Designing an antibody Fv against a DUF3081 family protein

The target is a DUF3081 family protein from Gammaproteobacteria: MENELNIHQALKVFHKIVKAGEKHGDGHTLLGVTALSDFDGYTIILQDNNVSLTIHFHNKYQIESTNKLAENDFFDKLKKIEQLK

The starting Fv, its heavy and light chains each numbered sequentially: VH: QVQLVESGGGVVRPGRSLRLSCAASGFTFSDYAMNWVRQAPGKGLEWVAYIASSGSSSYYRDSVKGRFTISRDDSKNTLYLQMNSLRTEDTAVYYCARLQPRPLALIGRKDNEDVWGLGTTVTVSS VL: DIVMTQSPLSLSVTPGEPASISCRSSQSLVSKEGKTRLDWYLQKPGHSPQLLIYLASKRASGVPDRFSGSGSGTEYTLKISRVEAEDVGVYYCMQGFGDLFTFGQGTKLEIK

Predicted starting complex, target first:
Amino acid sequence: MENELNIHQALKVFHKIVKAGEKHGDGHTLLGVTALSDFDGYTIILQDNNVSLTIHFHNKYQIESTNKLAENDFFDKLKKIEQLK
Amino acid sequence: QVQLVESGGGVVRPGRSLRLSCAASGFTFSDYAMNWVRQAPGKGLEWVAYIASSGSSSYYRDSVKGRFTISRDDSKNTLYLQMNSLRTEDTAVYYCARLQPRPLALIGRKDNEDVWGLGTTVTVSS
Amino acid sequence: DIVMTQSPLSLSVTPGEPASISCRSSQSLVSKEGKTRLDWYLQKPGHSPQLLIYLASKRASGVPDRFSGSGSGTEYTLKISRVEAEDVGVYYCMQGFGDLFTFGQGTKLEIK
């Protein structure tokens, strides 16, 4: 997280949310994190109320947030979801 | 409609303790990180403490670290600040705040405004 | 800690004229992802603070377009293109880049 995103971890979390999360419109939500993808699957989005993580083709990504503390909270939620069975 | 209401302020002597409470309503409290911000008489704003929405981490300004504890009870929609070993320099209006507006690109309608309470006054004097 | 320094600390403006407030940080507020973690708040007399600008340049909901923010790195500016009577109060910059939040010392805006 500090120097670069663990994209493999993020993809695991994305799939867990899609599988176990509650459907809301075009996405699924689990433990306050919403997972979305475009139609072709080239772009995925993980977001909460404060942070949006967009992962593009070729493992490029963007994080949109207003502050560091919000980012830390978001990534703690991703870790929690990753640890779910 | 969205509201934060602080309570628990008062006048105490140095070395004593106070516990501040902040009742939240009109939003899903457990989804949001929460803050305490204070303002000494005639002075500027000073951030005091933060607690993550997950409850997994808390952060404090150096001058209160070890003396103040931020906590939350999501079942009661309430934020707390336990203030121990109070000093005269802790005298201030204490605000409960939901800071951190959200990027508007997020899915669905978002309650993405900052929310501040009206504050509760703590006076520490001998 | 990241120190935030505002100038001027006090500003007296004739209604309808522009105002400019500067904020300098002791280190860059630009993340590796290119996000500038600098917000502006207004505290009107007798009120709680309200968010005006986030991410250095984005207006919060309901904020008039006469307010604008700019800057990057360590230097930031809040501008009001035409000051109105309801703009009176104390303006604060705040950083969210570090592990702590830090406010500037405030700039009091008054009407001449």

Every structure here is a prediction, and every verdict on binding is computed from those structures rather than measured.

1. Q: How does heavy Y59->F + heavy P103->L + light F101->Y compare with the starting design, the first parent? A: It ranks lower and is dropped. In the parent, heavy Y59 and light F101 both lie against target L69, while heavy P103 has no stable contact. The variant cannot be placed reliably, so its contacts offer no explanation.

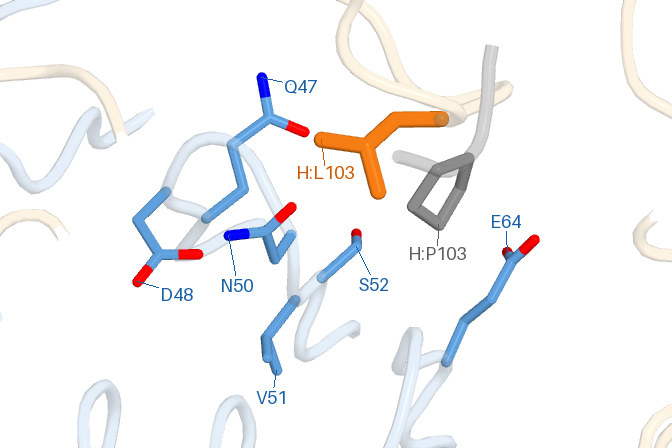
Heavy P103->L near target Q47, N50, V51, S52 and E64, with the old side chain gray, the new one orange and the target blue. Each close-up shows one of several predicted models, with close polar atoms joined by dashes; the discussion ignores those that don't recur across predictions.

2. Q: What does light K32->S + light R37->F + light F101->I do? A: Computed binding goes down, and the parent stays. The swaps remove light R37's salt bridge to target E71 and the light F101 ring that covers target N67 and L69. With the new pose uncertain, neither loss can be singled out.

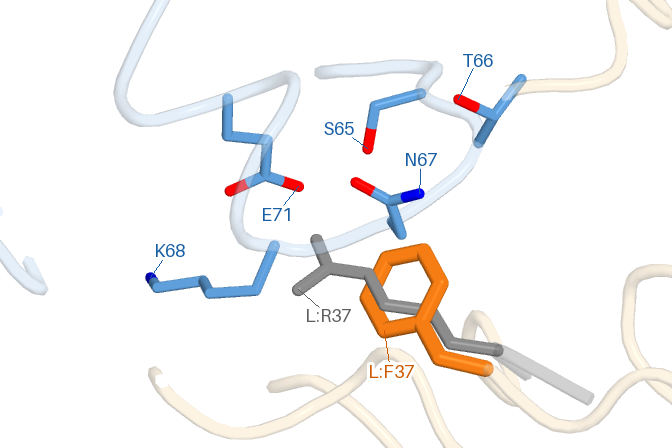
Light R37->F beside target T66, N67 and E71.

3. Q: How does heavy R102->E + heavy P103->Y + light R37->F fare? A: It is a better predicted binder and becomes the parent. Heavy Y103 reaches target E64, where proline had no steady partner. Light F37 still rests on target T66 and N67, without arginine's salt bridge. Heavy E102 gives up contacts with target N50 and T66, and heavy Q100 loses its hydrogen bond to target N67. Aromatic packing may outweigh these polar losses.

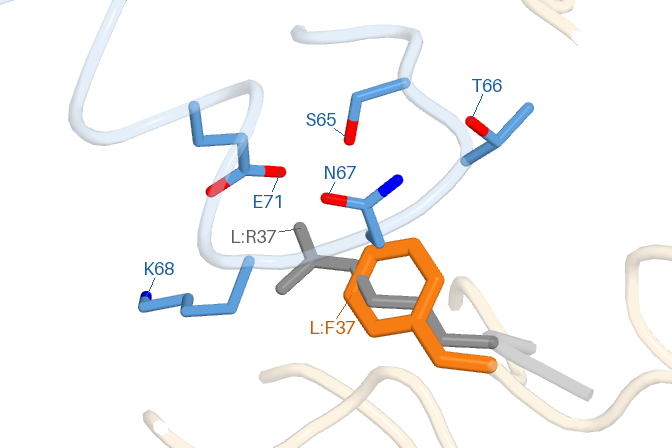
Light R37->F with target S65 through K68 and E71.

4. Q: What follows from heavy P101->H + light F37->H? A: The variant is less likely to bind, by the model, and is discarded. Heavy P101 only grazes the target, whereas light F37 sits on target T66 and N67. The more polar histidine may pack less well, but no dependable pose confirms this.

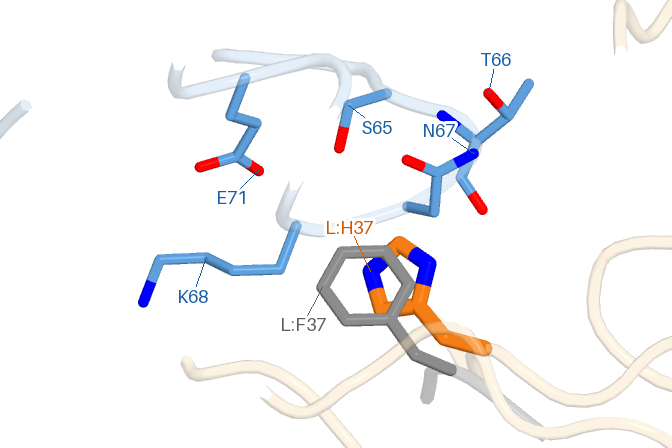
Light F37->H near target T66, N67 and K68.

5. Q: Where does heavy S54->Y + heavy L99->A + heavy L104->Y rank? A: It ranks higher, and all three swaps carry forward. Heavy S54 only brushed target D73 and K80, while tyrosine reaches the hydrophobic target L31. Heavy A99 and Y104 make no lasting contact, yet their loop engages further: heavy P101 meets target N49, heavy E102 forms a backbone hydrogen bond with it, and heavy Y103 adds target V51. Both the new ring and a resettled loop could contribute.

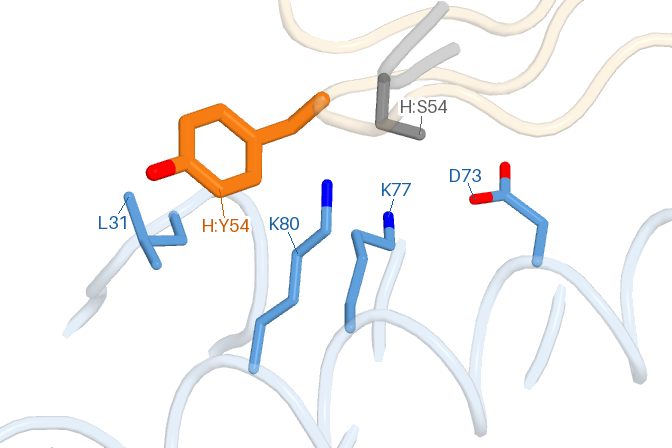
Heavy S54->Y among target L31, D73, K77 and K80.

6. Q: What happens with heavy S53->Q + heavy E102->N + heavy Y103->L? A: This is a poorer predicted binder, so the parent stands. Heavy Q53 loses serine's hydrogen bonds to target D73 and K77, and heavy N102 loses the backbone bond to target N49. Heavy L103 keeps its own backbone bond but leaves target N50, V51 and E64. New contacts, including heavy P101 with target T66, apparently do not compensate.

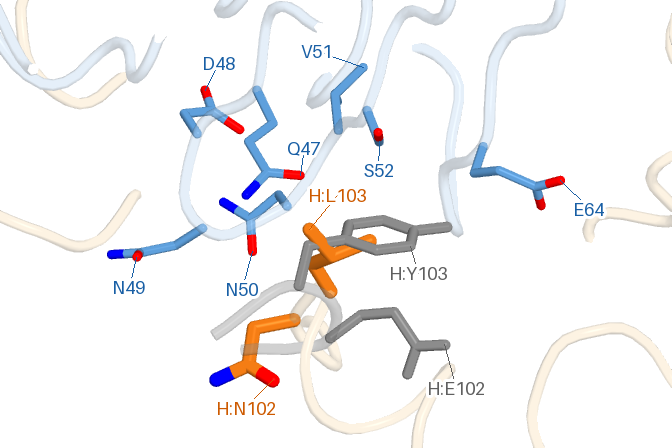
Heavy Y103->L + heavy E102->N beside target Q47 through S52 and E64.

7. Q: What is the effect of heavy Y32->H + heavy Y54->P + heavy E102->D? A: Computed binding goes down sharply, and the swaps are dropped. Heavy H32 scarcely reaches target N49, heavy P54 leaves target L31, and heavy D102 touches target N49 without the backbone bond. The pose shifts, and heavy S53 and Q100 lose hydrogen bonds too, suggesting that several anchors loosen together.

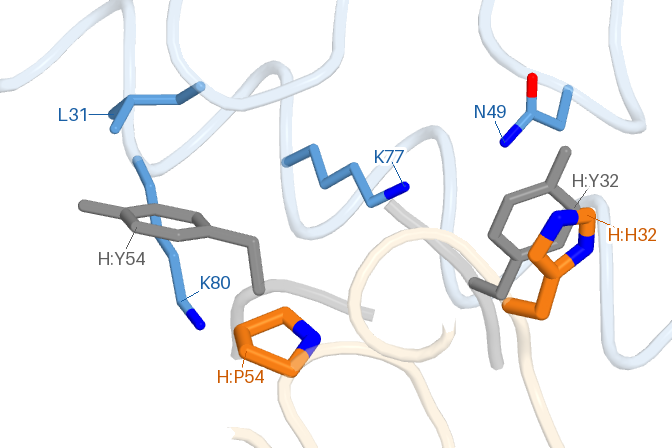
Heavy Y54->P + heavy Y32->H with target L31, N49, K77 and K80.

8. Q: How does heavy Y54->M + light F37->N + light D99->F compare? A: It ranks far lower than the parent, which is kept. The rings against target L31, T66 and N67 are gone, while light D99 had only marginal contacts to lose. Lost aromatic packing is a plausible cause, though the variant's placement is unresolved.

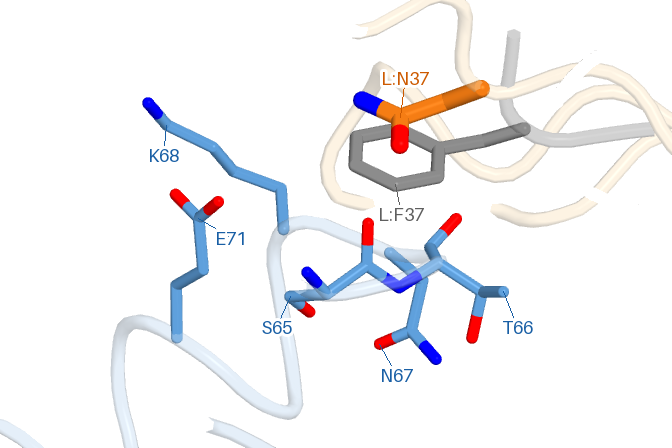
Light F37->N near target T66, N67 and E71.

9. Q: What comes of heavy Y103->T + light G96->Q? A: The pair is predicted to destabilize the complex greatly and is set aside. In the parent, heavy Y103 spans target N50, V51, S52 and E64, and light G96 bonds backbone to backbone with target K68. Threonine may be too small and glutamine too bulky, but there is no trustworthy pose to check.

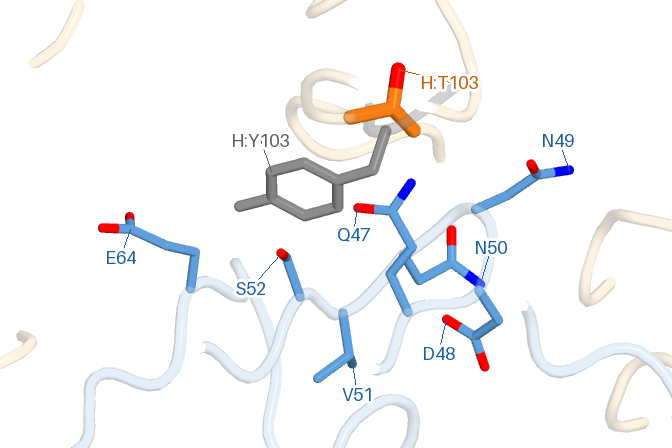
Heavy Y103->T beside target N49 through S52 and E64.

10. Q: What about heavy S53->D + heavy Y103->T + light F37->S? A: The result is a much poorer predicted binder, and the parent remains. Heavy D53 gains a salt bridge to target K77 but sits near the like-charged target D48. Heavy T103 and light S37 hydrogen-bond to the target backbone at N50 and T66, respectively. These small polar groups seem unable to replace two broad rings.

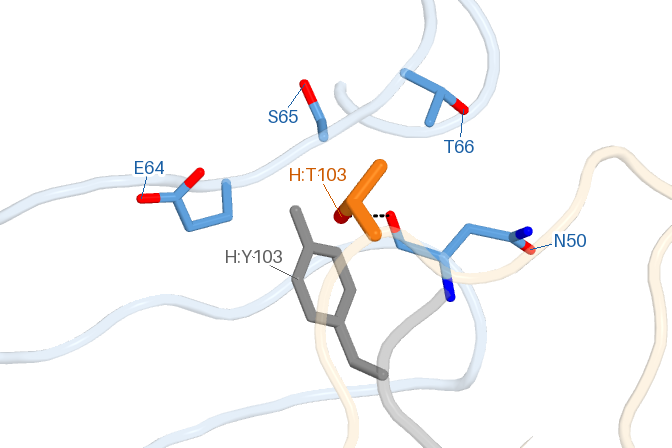
Heavy Y103->T near target N50, E64 and T66, with the parent laid onto the new pose.

11. Q: How does heavy E102->R + heavy Y103->R + light G96->S perform? A: By the model it is far less likely to bind, and it is not kept. Heavy R103 holds none of tyrosine's contacts, and heavy R102 touches target N49 without the backbone bond. Light S96 retains the bond to target K68, which points toward the heavy loop as the likelier cause.

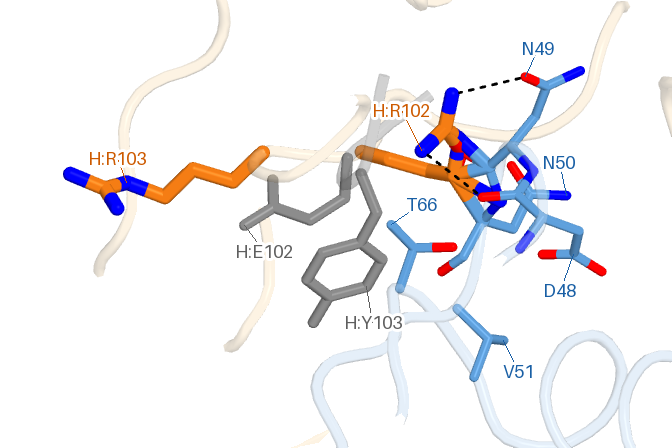
Heavy Y103->R + heavy E102->R near target N49, N50 and T66, with the parent laid onto the new pose.

12. Q: Where does heavy Y32->H + heavy I107->V + light F101->L land? A: It ranks lower, leaving the parent in place. Light L101 keeps target L69 but loses target N67. Heavy H32 still meets target N49, and heavy I107 had little contact to give up. Heavy Q100 and E102 also lose backbone bonds to target N50 and N49, so the cost may be partly indirect.

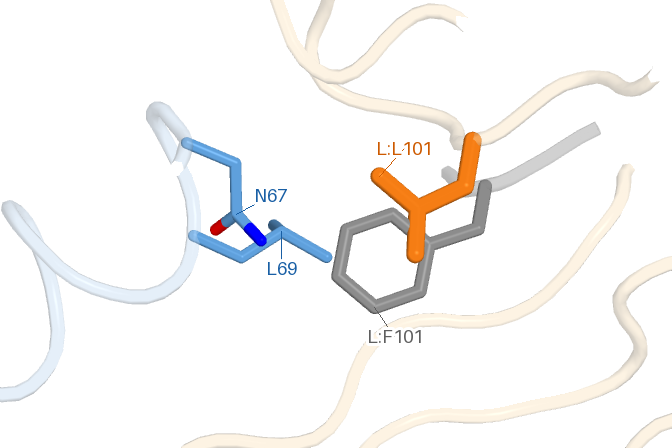
Light F101->L beside target N67 and L69.

13. Q: What does heavy P101->A + light K35->Q do? A: Computed binding goes up, making this the new parent. Light Q35 still lies against target E64, trading lysine's salt bridge for a hydrogen bond to the backbone of target S65. Heavy A101 touches target N49 as proline did. Target D73 gains packing from heavy Y50 and loses a bond to heavy S53's backbone. Glutamine's bond or a less constrained heavy loop could explain the gain.

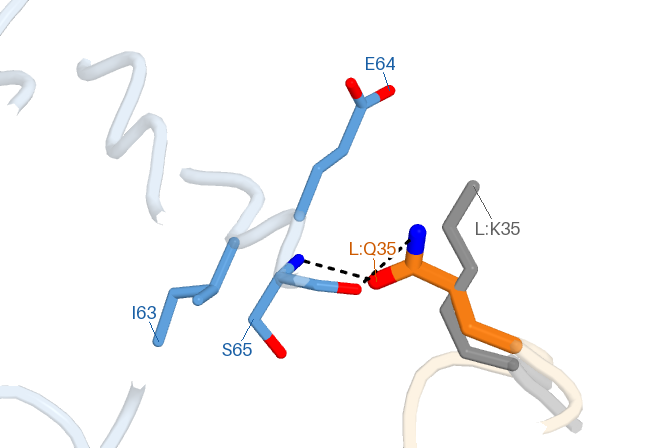
Light K35->Q with target I63, E64 and S65.

14. Q: How does heavy Y50->V + heavy L106->M fare? A: These swaps are predicted to destabilize the complex and are dropped. Heavy Y50 presses against target L69 and D73 and hydrogen-bonds to the latter, whereas the short valine hardly reaches target L69. Heavy position 106 is peripheral either way, so the missing tyrosine probably matters more.

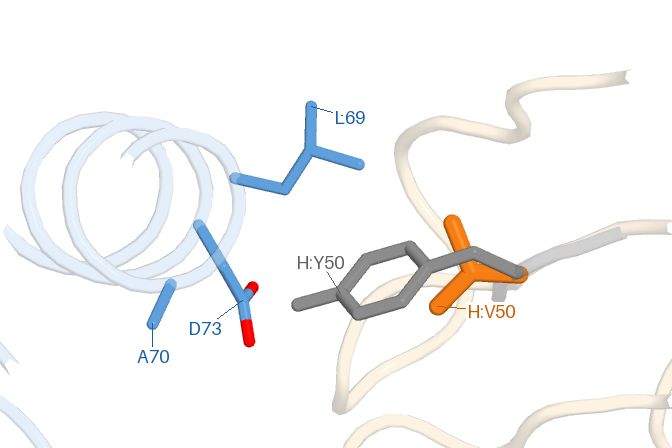
Heavy Y50->V beside target L69, A70 and D73.

15. Q: What results from heavy S53->H + heavy Y54->I + heavy S57->K? A: The variant ranks lower, and the parent stays. Heavy H53 keeps a hydrogen bond to target K77, and heavy K57 turns a hydrogen bond with target D76 into a salt bridge. Heavy I54, however, loses target L31 and G32 and the backbone bond to target K80, which may outweigh the new charge pair.

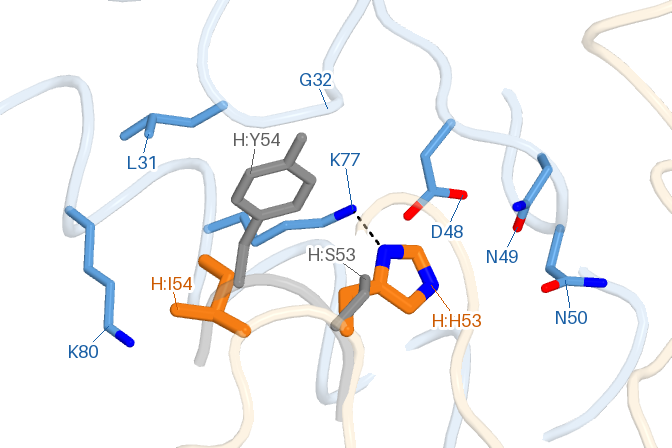
Heavy Y54->I + heavy S53->H among target L31, G32, K77 and K80.

16. Q: What happens with heavy Y103->P + heavy A105->S + light F37->R? A: It gives a poorer predicted binder and is discarded. Heavy P103, lacking both an aromatic ring and a backbone NH, loses tyrosine's packing and its bonds to target Q47 and N49. Heavy S105 merely skims target Q47. Light R37 restores the salt bridge to target E71, apparently too little to compensate.

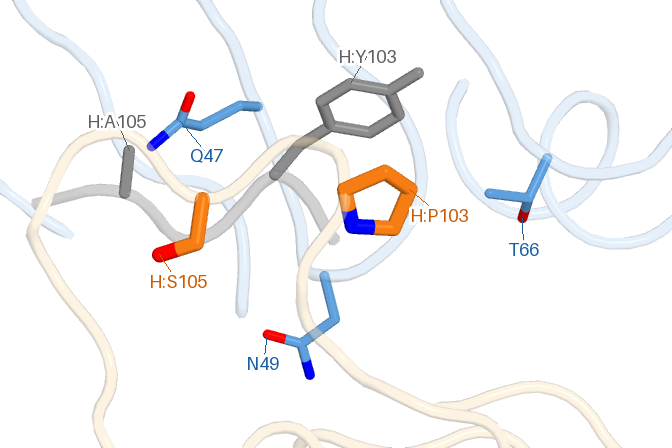
Heavy Y103->P + heavy A105->S near target Q47, N49 and T66, with the parent laid onto the new pose.

The best design is variant 13, which ranks far higher than the start. It carries heavy S54->Y + L99->A + P101->A + R102->E + P103->Y + L104->Y and light K35->Q + R37->F.

Its sequence is: VH: QVQLVESGGGVVRPGRSLRLSCAASGFTFSDYAMNWVRQAPGKGLEWVAYIASYGSSSYYRDSVKGRFTISRDDSKNTLYLQMNSLRTEDTAVYYCARAQAEYYALIGRKDNEDVWGLGTTVTVSS VL: DIVMTQSPLSLSVTPGEPASISCRSSQSLVSKEGQTFLDWYLQKPGHSPQLLIYLASKRASGVPDRFSGSGSGTEYTLKISRVEAEDVGVYYCMQGFGDLFTFGQGTKLEIK

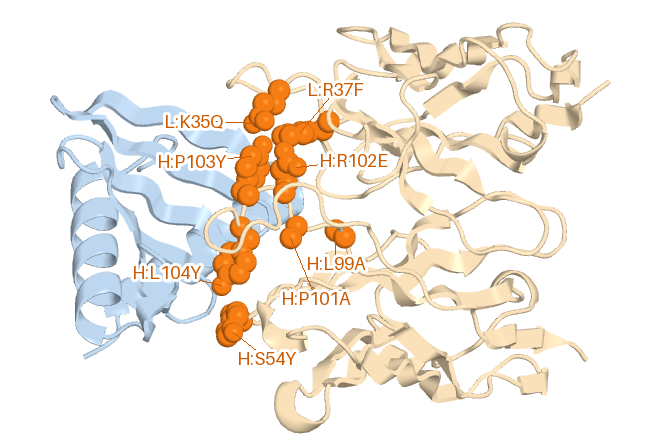
The final complex, with the target pale blue, the binder pale orange and side chains that differ from the start as orange spheres.

The predictions favor aromatic rings spread over this largely polar site, although no swap was tested alone. Tyrosine at heavy 103 covers target N49 through S52 and E64, tyrosine at heavy 54 reaches target L31 and G32, and phenylalanine at light 37 lies along target S65 through N67. Heavy Y50, heavy Y59 and light F101 surround target L69, while heavy Y32 meets target N49.

Between the rings, the predictions favor hydrogen bonds. These run from the backbone of heavy 100, 102 and 103 to target N49 and N50, from small serines at heavy 53 and 57 to target K77 and D76, from light Q35 to target S65, and from light G96 to target K68. They disfavor replacing the rings with small, aliphatic or charged residues, or disturbing the backbone pairing at target N49. Variants that gain a salt bridge while giving up a ring consistently rank lower.